# Side-chain swaps in a nanobody against YczG

The target is the bacterial HTH-type transcriptional regulator YczG.

Target sequence: MTTMRELPHPATEDIRLPEVMHALSDEVRLELVRRLADGVEGNCTLLSGDIEIHKSTLSHHYRVLREAGVTRTRVDGRDRHIRLNREALDGRFPGLLDSVLHALHA

Starting nanobody, numbered sequentially along the chain: EVQLVESGGRLVRTGGSLRLSCAASGSTSSIGFMGWFRQAPGKEREVVALILVIGGITWHADFVKGRFTISRDNAKNTVYLQMNSLKPEDTAVYYCAAHDKYEHYDYWGQGTQVTVSS

Predicted starting complex, target first:
């Protein structure tokens, strides 16, 4: 039996716009968001393996994104799979994620 | 420390336009995003529009979509709110806010009154 569970993240109704904007106020976190937007869930290693910063700093960035509700993380054994929390963000803040992605791909 | 000074609030007629300004001074390099909030009498404060310093990414609340536009002048550390097609329900005190990206702390201006008459 494969147990896939999510790490803690805010319920959709608990996502706060200032926390989302804080999570997006960092060059590394914006780059992670850009990579996630290119389609599929990313394993943490594949998503950020060529980013030249310490592993504990990367773990902090993942946590900030997750705790703000920008991303979700599913755990399958040792693997962690990260994706954009698109449905929740689009529902709570229509147009926000699209504006971010447009700016990042310009 | 960051200081925020709003200006531009006044009485306007329904359908009119108004531009609010917010000048930031002090330790402005730590600002991650700025924005406009409003509070009508007897109501909770609500977000109107936000702008991320990185990339100039903006967001506007649905109730102002197509009518209000946030913008920022980096050279002057000033954020603007262009308000078009104003309605009586836009009557409120408008507050400028700035978020410190390192300390998770918000700075607030003292507010500027916008009143929209029939």

Every structure and outcome here is a computed prediction, with no laboratory measurement behind it.

## Around the target's Met21 and Ser25

Problem 1. With the starting nanobody as the running best, what does Phe33Asp in its CDR1 do?

Solution. The swap is predicted to impair binding severely. The binder's Phe33 rests against Pro18 and Met21 on a target helix, whereas the mutant has no reliable placement. Aspartate probably covers too little of this nonpolar patch and brings a charge that is costly to bury.

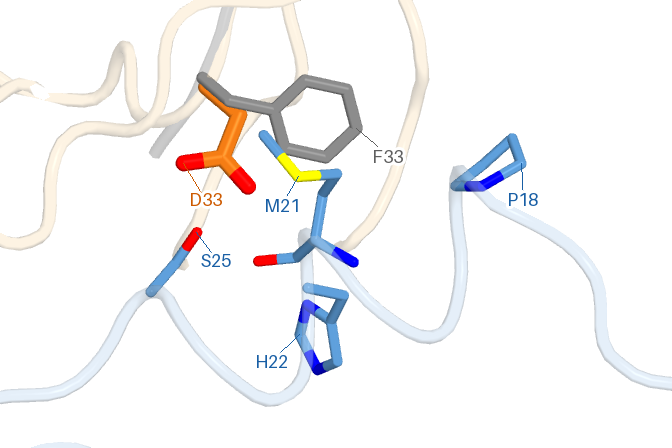
Phe33Asp overlaid on the earlier pose, with the old side chain gray, the new one orange, and target Pro18, Met21, His22 and Ser25 blue. These views use one predicted model apiece and draw its polar contacts as dashes; the description keeps to bonds found in a majority of the models.

Problem 2. How does Leu52Phe in CDR2 fare?

Solution. It comes out far behind in the prediction. Leucine lies against target Met21 and Leu24, and with phenylalanine the pose becomes uncertain. Both side chains are hydrophobic, so the larger, rigid ring is the likely difficulty.

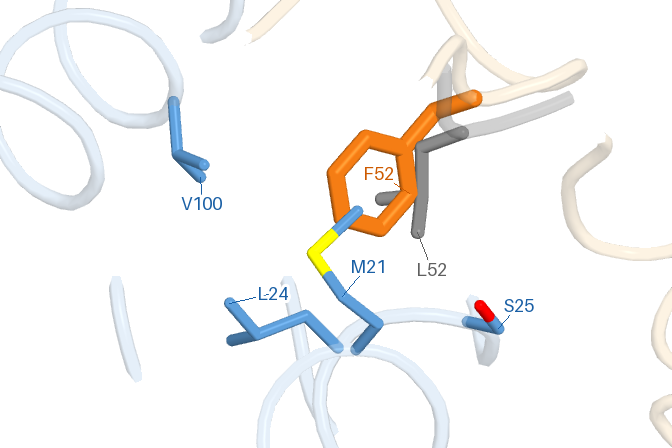
Leu52Phe beside target Met21, Leu24, Ser25 and Val100.

Problem 3. What happens with Gly32Leu/Leu52Phe, which alters both CDR1 and CDR2?

Solution. This mutant also falls far behind in the prediction. The binder's Gly32 only grazes target Ser25, and after the two swaps no dependable complex emerges. Leu52Phe is damaging enough alone that little can be inferred about Gly32Leu, except that it offers no rescue.

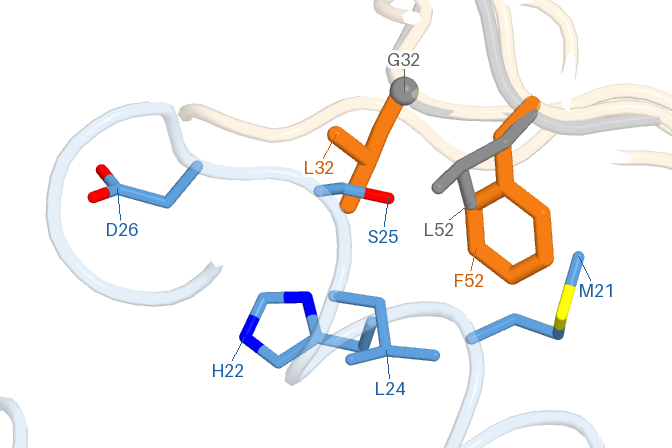
Gly32Leu/Leu52Phe overlaid on the earlier pose, with target Met21, His22, Leu24, Ser25 and Asp26.

Problem 4. What is the effect of Gly32Asp?

Solution. It is predicted to impair binding. Glycine's light touch on Ser25, in a target loop, gives way to an uncertain pose. A glycine so near the target may leave little room for a side chain, even though it makes hardly any contact itself.

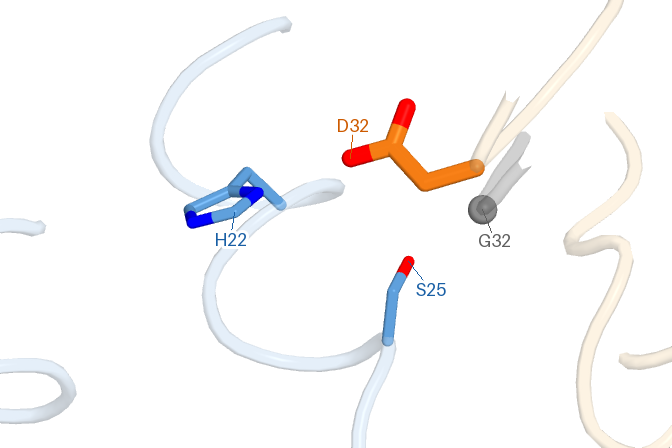
Gly32Asp near target His22 and Ser25.

Problem 5. How does Phe33Asn compare with the running best?

Solution. The prediction puts it far behind. The ring that covers target Pro18 and Met21 is gone, and the nanobody cannot be placed with confidence. Since neutral asparagine fares poorly too, charge alone cannot explain the aspartate result, and lost hydrophobic surface is a plausible shared cause.

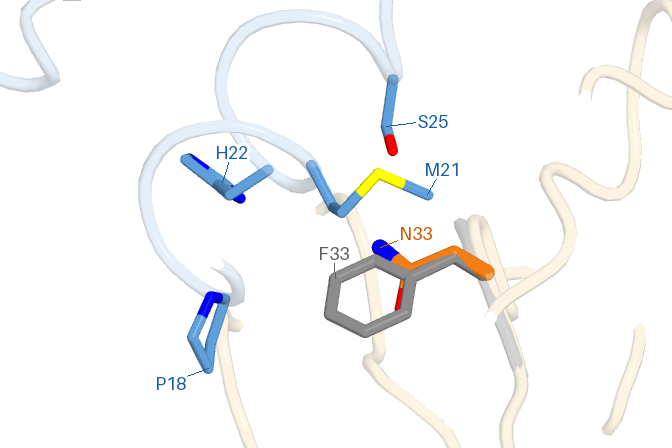
Phe33Asn overlaid on the earlier pose, with target Pro18, Met21, His22 and Ser25.

Problem 6. What follows from Phe33Tyr/Gly55Asn?

Solution. The pair is predicted to impair binding greatly. Beforehand, the binder's Phe33 meets target Pro18 and Met21, while Gly55 in CDR2 just brushes target Ala103. The mutant's contacts are unresolved. Tyrosine's hydroxyl may fit poorly, or asparagine may disturb CDR2, but the two effects cannot be separated.

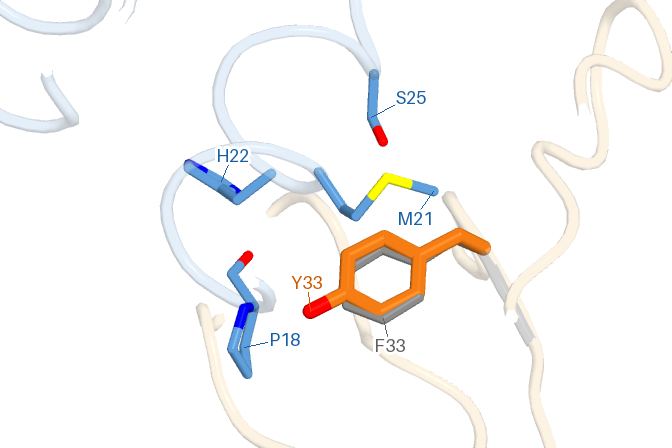
Phe33Tyr overlaid on the earlier pose, with target Pro18, Met21, His22 and Ser25.

Problem 7. What does Leu52Ser do?

Solution. The mutant comes out behind in the prediction. No clear arrangement replaces leucine's packing against target Met21 and Leu24. Serine is probably too small and polar for these neighbours. Taken with the phenylalanine result, this suggests a site suited to a medium-sized hydrophobic side chain.

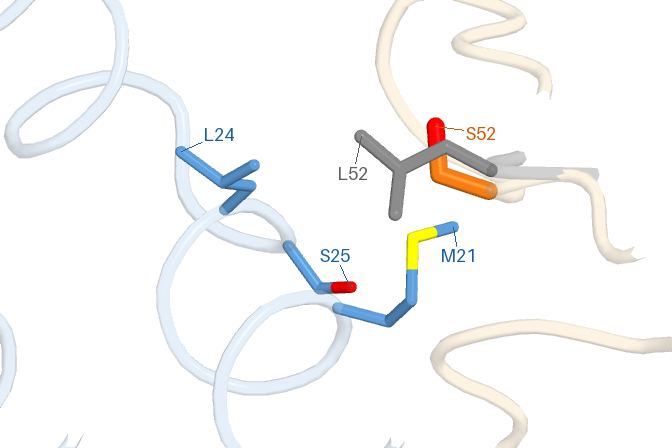
Leu52Ser beside target Met21, Leu24 and Ser25.

## The CDR2 and CDR3 contacts

Problem 8. How does Ile54Gln/His104Tyr fare?

Solution. It lands far behind in the prediction. Ile54 in CDR2 lies across target Ser25, Asp26, Glu27 and Leu30, and His104 in CDR3 leans on target His22. The mutant has no trustworthy pose. Either a more polar residue at 54 or a larger ring at 104 could be responsible.

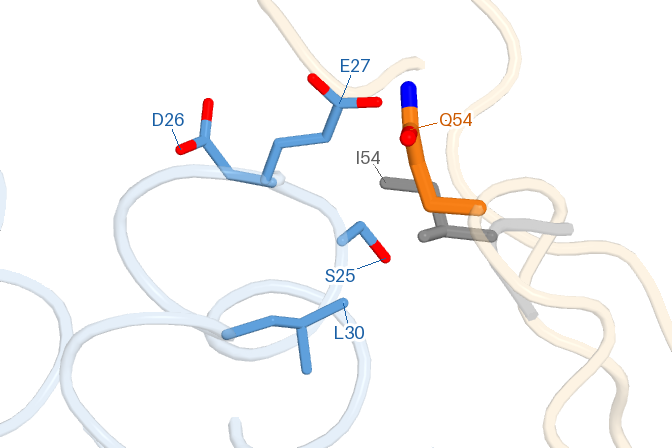
Ile54Gln with target Ser25, Asp26, Glu27 and Leu30.

Problem 9. What happens when Leu52Ile/Ile57Leu replaces two CDR2 residues with their isomers?

Solution. Together the swaps are predicted to impair binding sharply. The binder's Leu52 contacts target Met21 and Leu24, and its Ile57 contacts target Ser99, Val100 and Ala103. Neither replacement can be positioned reliably. Size and hydrophobicity scarcely change, so side-chain branching apparently matters at one or both sites.

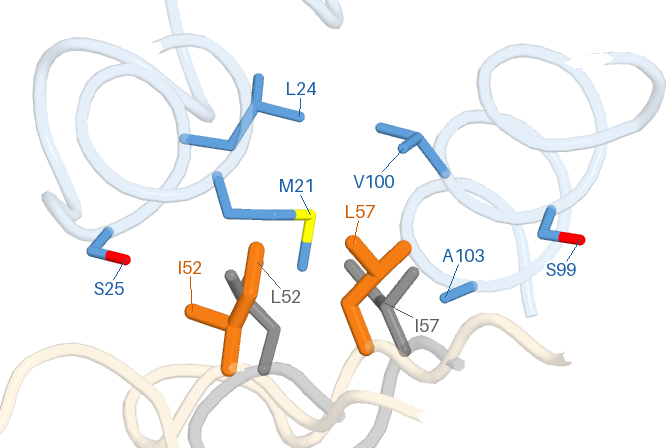
Leu52Ile/Ile57Leu among target Met21, Leu24, Ser25, Ser99, Val100 and Ala103.

Problem 10. What does Ile57Leu do by itself?

Solution. It comes out behind in the prediction. Isoleucine's fit along the target helix at Ser99, Val100 and Ala103 gives way to an unsettled pose, perhaps because that fit needs a branch close to the backbone. The setback is smaller than for the double swap, suggesting that Leu52Ile adds a cost there.

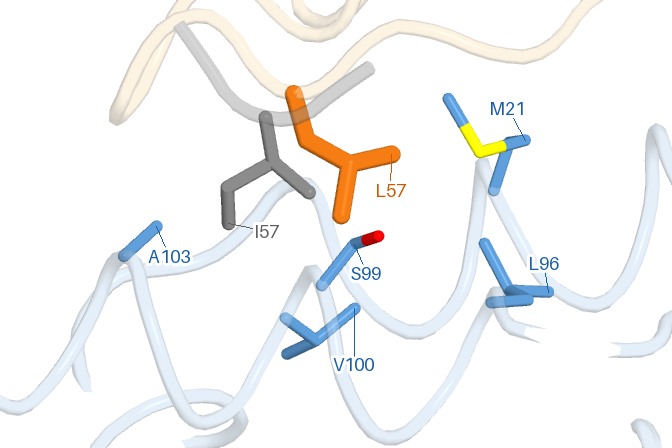
Ile57Leu with target Met21, Leu96, Ser99, Val100 and Ala103.

Problem 11. What is the effect of His104Gln in CDR3?

Solution. Predicted binding is essentially unchanged. Glutamine sits against target His22 just as histidine does, so this contact seems not to require a ring. With no gain, the starting nanobody remains the running best.

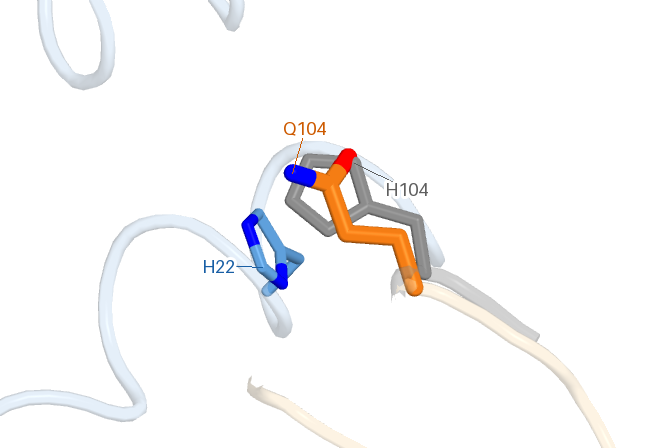
His104Gln next to target His22.

## Across the target helices bearing Leu17 and Ala103

Problem 12. How does Phe33Thr/Gly55Asn compare with the running best?

Solution. The prediction leaves it far behind. Phenylalanine's contacts with target Pro18 and Met21, and glycine's faint one with target Ala103, have no dependable counterparts in the mutant. Loss of the ring would fit the earlier results at binder position 33, although Gly55Asn may contribute.

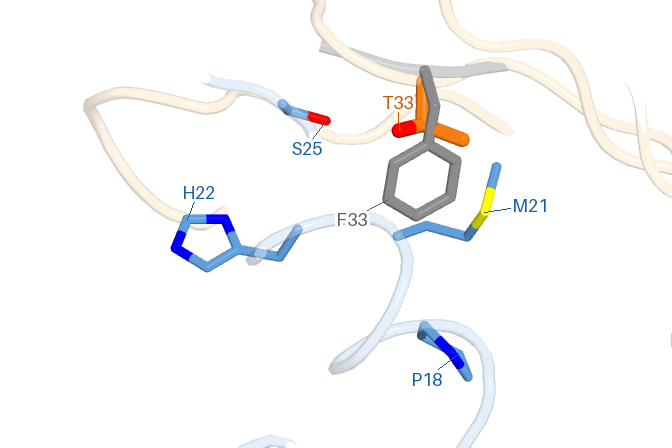
Phe33Thr overlaid on the earlier pose, with target Pro18, Met21, His22 and Ser25.

Problem 13. What does Trp59Ile in CDR2 do?

Solution. It is predicted to improve binding greatly, and the mutant becomes the running best. Tryptophan and isoleucine both touch target Leu17, Phe93 and Leu96, so the partners alone do not explain the gain. Possibly the smaller side chain fits this hydrophobic patch more easily than the bulky indole, letting the surrounding interface settle.

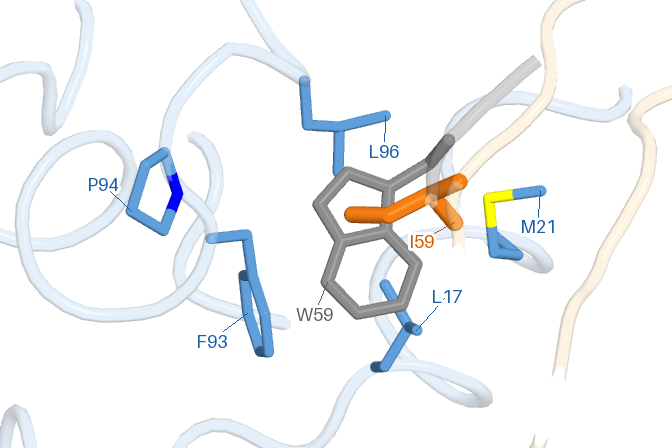
Trp59Ile with target Leu17, Met21, Phe93, Pro94 and Leu96.

Problem 14. With Trp59Ile carried forward, how does Gly55Leu/Thr58Pro in CDR2 fare?

Solution. It comes out ahead in the prediction, and both swaps join the running best. Where glycine hardly reaches target Ala103, leucine nestles against target Leu30, Val100, Ala103 and Leu104. Neither threonine nor proline at binder position 58 keeps a consistent contact with the target.

Elsewhere, the binder's Gly32 gains a backbone hydrogen bond to target Ser25, while its Ile54 loses target Asp26 and its Ile59 loses target Phe93. The added hydrophobic packing is an appealing explanation, but proline could also help by stiffening the backbone, and neither swap is tested alone.

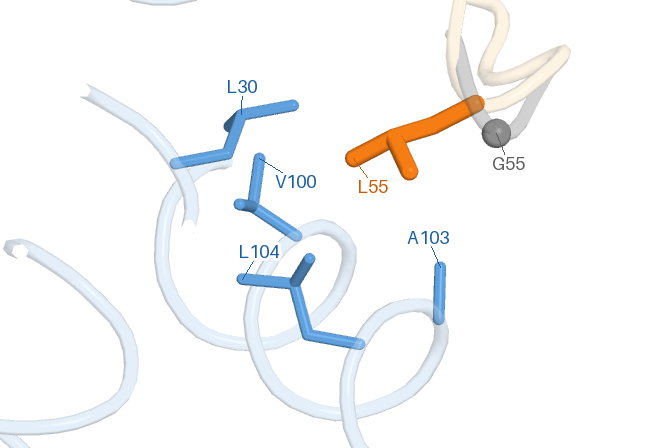
Gly55Leu among target Leu30, Val100, Ala103 and Leu104.

## The three CDRs and their surroundings

Problem 15. What happens when Gly32Ser is added to this running best?

Solution. The swap is predicted to impair binding severely. Glycine's backbone hydrogen-bonds to target Ser25, but with serine the complex is no longer well defined. Along with the aspartate result, this suggests that the position needs glycine's small size or its backbone freedom.

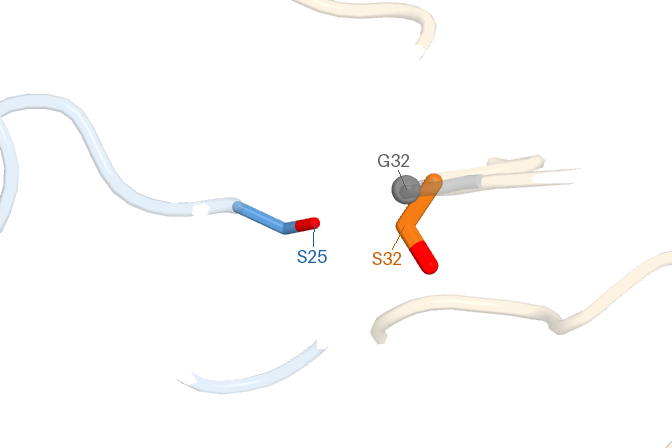
Gly32Ser next to target Ser25.

Problem 16. What is the effect of Leu50Thr in CDR2?

Solution. The mutant drops far behind in the prediction. Leucine presses against target Leu17 and Met21, whereas the threonine version finds no convincing placement. A shorter, partly polar side chain probably covers these two nonpolar residues poorly.

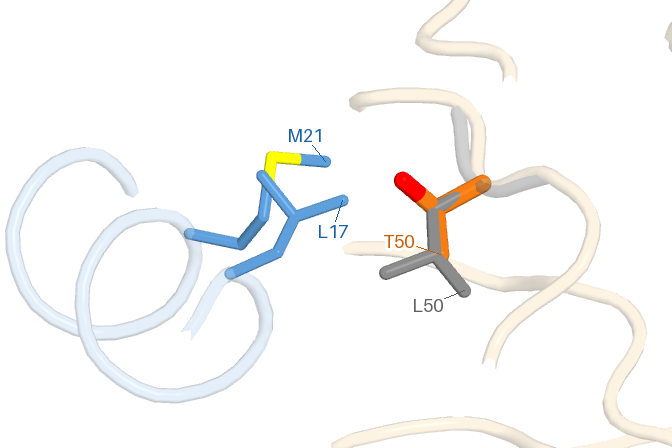
Leu50Thr overlaid on the earlier pose, with target Leu17 and Met21.

Problem 17. What follows from Leu50Phe/Leu55Tyr?

Solution. These swaps are predicted to impair binding greatly. The binder's Leu50 meets target Leu17 and Met21, and its Leu55 meets target Leu30, Val100, Ala103 and Leu104. Where the new rings would sit is uncertain. Either may crowd a space that accommodates leucine, and the pair does not reveal which.

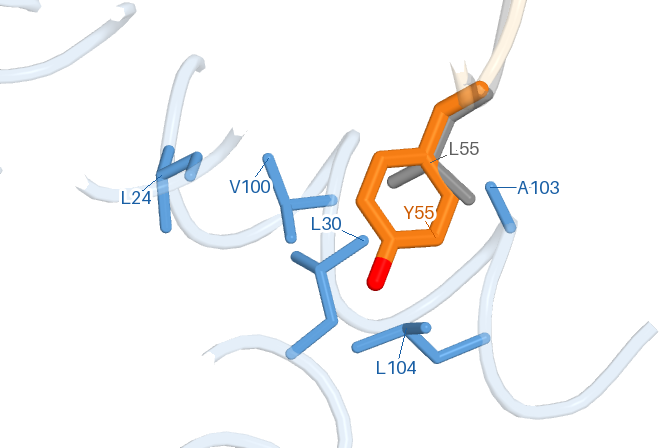
Leu55Tyr overlaid on the earlier pose, with target Leu24, Leu30, Val100, Ala103 and Leu104.

Problem 18. How does Tyr105Lys in CDR3 fare?

Solution. It is predicted to improve binding and is kept in the running best. Neither tyrosine nor lysine touches the target consistently, so the contacts do not explain the result. An indirect effect on loop shape or overall charge is possible.

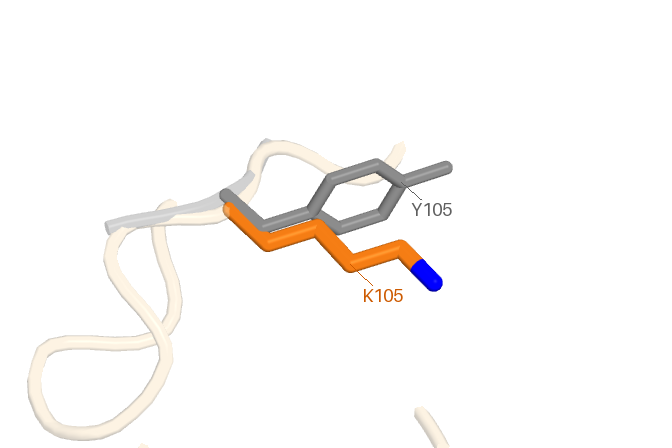
Tyr105Lys, with no target residue near enough to be drawn.

## The whole interface

The best design overall carries Gly55Leu/Thr58Pro/Trp59Ile/Tyr105Lys. It comes out far ahead of the start in the prediction, with a confidently modelled interface.

Final sequence: EVQLVESGGRLVRTGGSLRLSCAASGSTSSIGFMGWFRQAPGKEREVVALILVILGIPIHADFVKGRFTISRDNAKNTVYLQMNSLKPEDTAVYYCAAHDKYEHKDYWGQGTQVTVSS

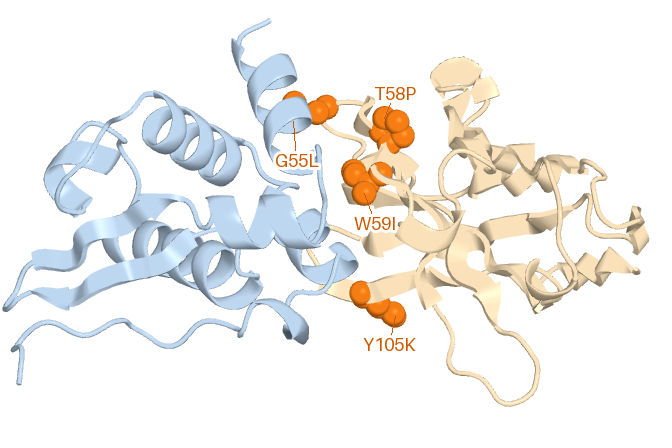
The whole final complex, with the target pale blue, the binder pale orange and the side chains that differ from the start as orange spheres.

The predictions favor a closely fitted hydrophobic surface against YczG's helices. The binder's Phe33, Leu50 and Leu52 gather around target Met21, and its Ile54 lies on target Glu27 and Leu30. Isoleucine is preferred to leucine at binder position 57, against target Ser99 and Val100, and strongly preferred to tryptophan at 59, against target Leu17, Met21 and Leu96. The binder's Leu55, favored together with Pro58, extends this surface to target Leu104, while framework residues Phe37 and Val47 meet target Pro18.

Two hydrogen bonds accompany the packing, from the binder's Gly32 backbone to target Ser25 and from its His99 to target His22. In CDR3, histidine and glutamine serve about equally at 104, and lysine is favored over tyrosine at 105. The predictions argue against giving binder position 32 a side chain, placing small polar residues at 33, 50 or 52, or putting phenylalanine at 52. Even an exchange between isomers deserves caution, because this target appears to select for shape as well as hydrophobicity.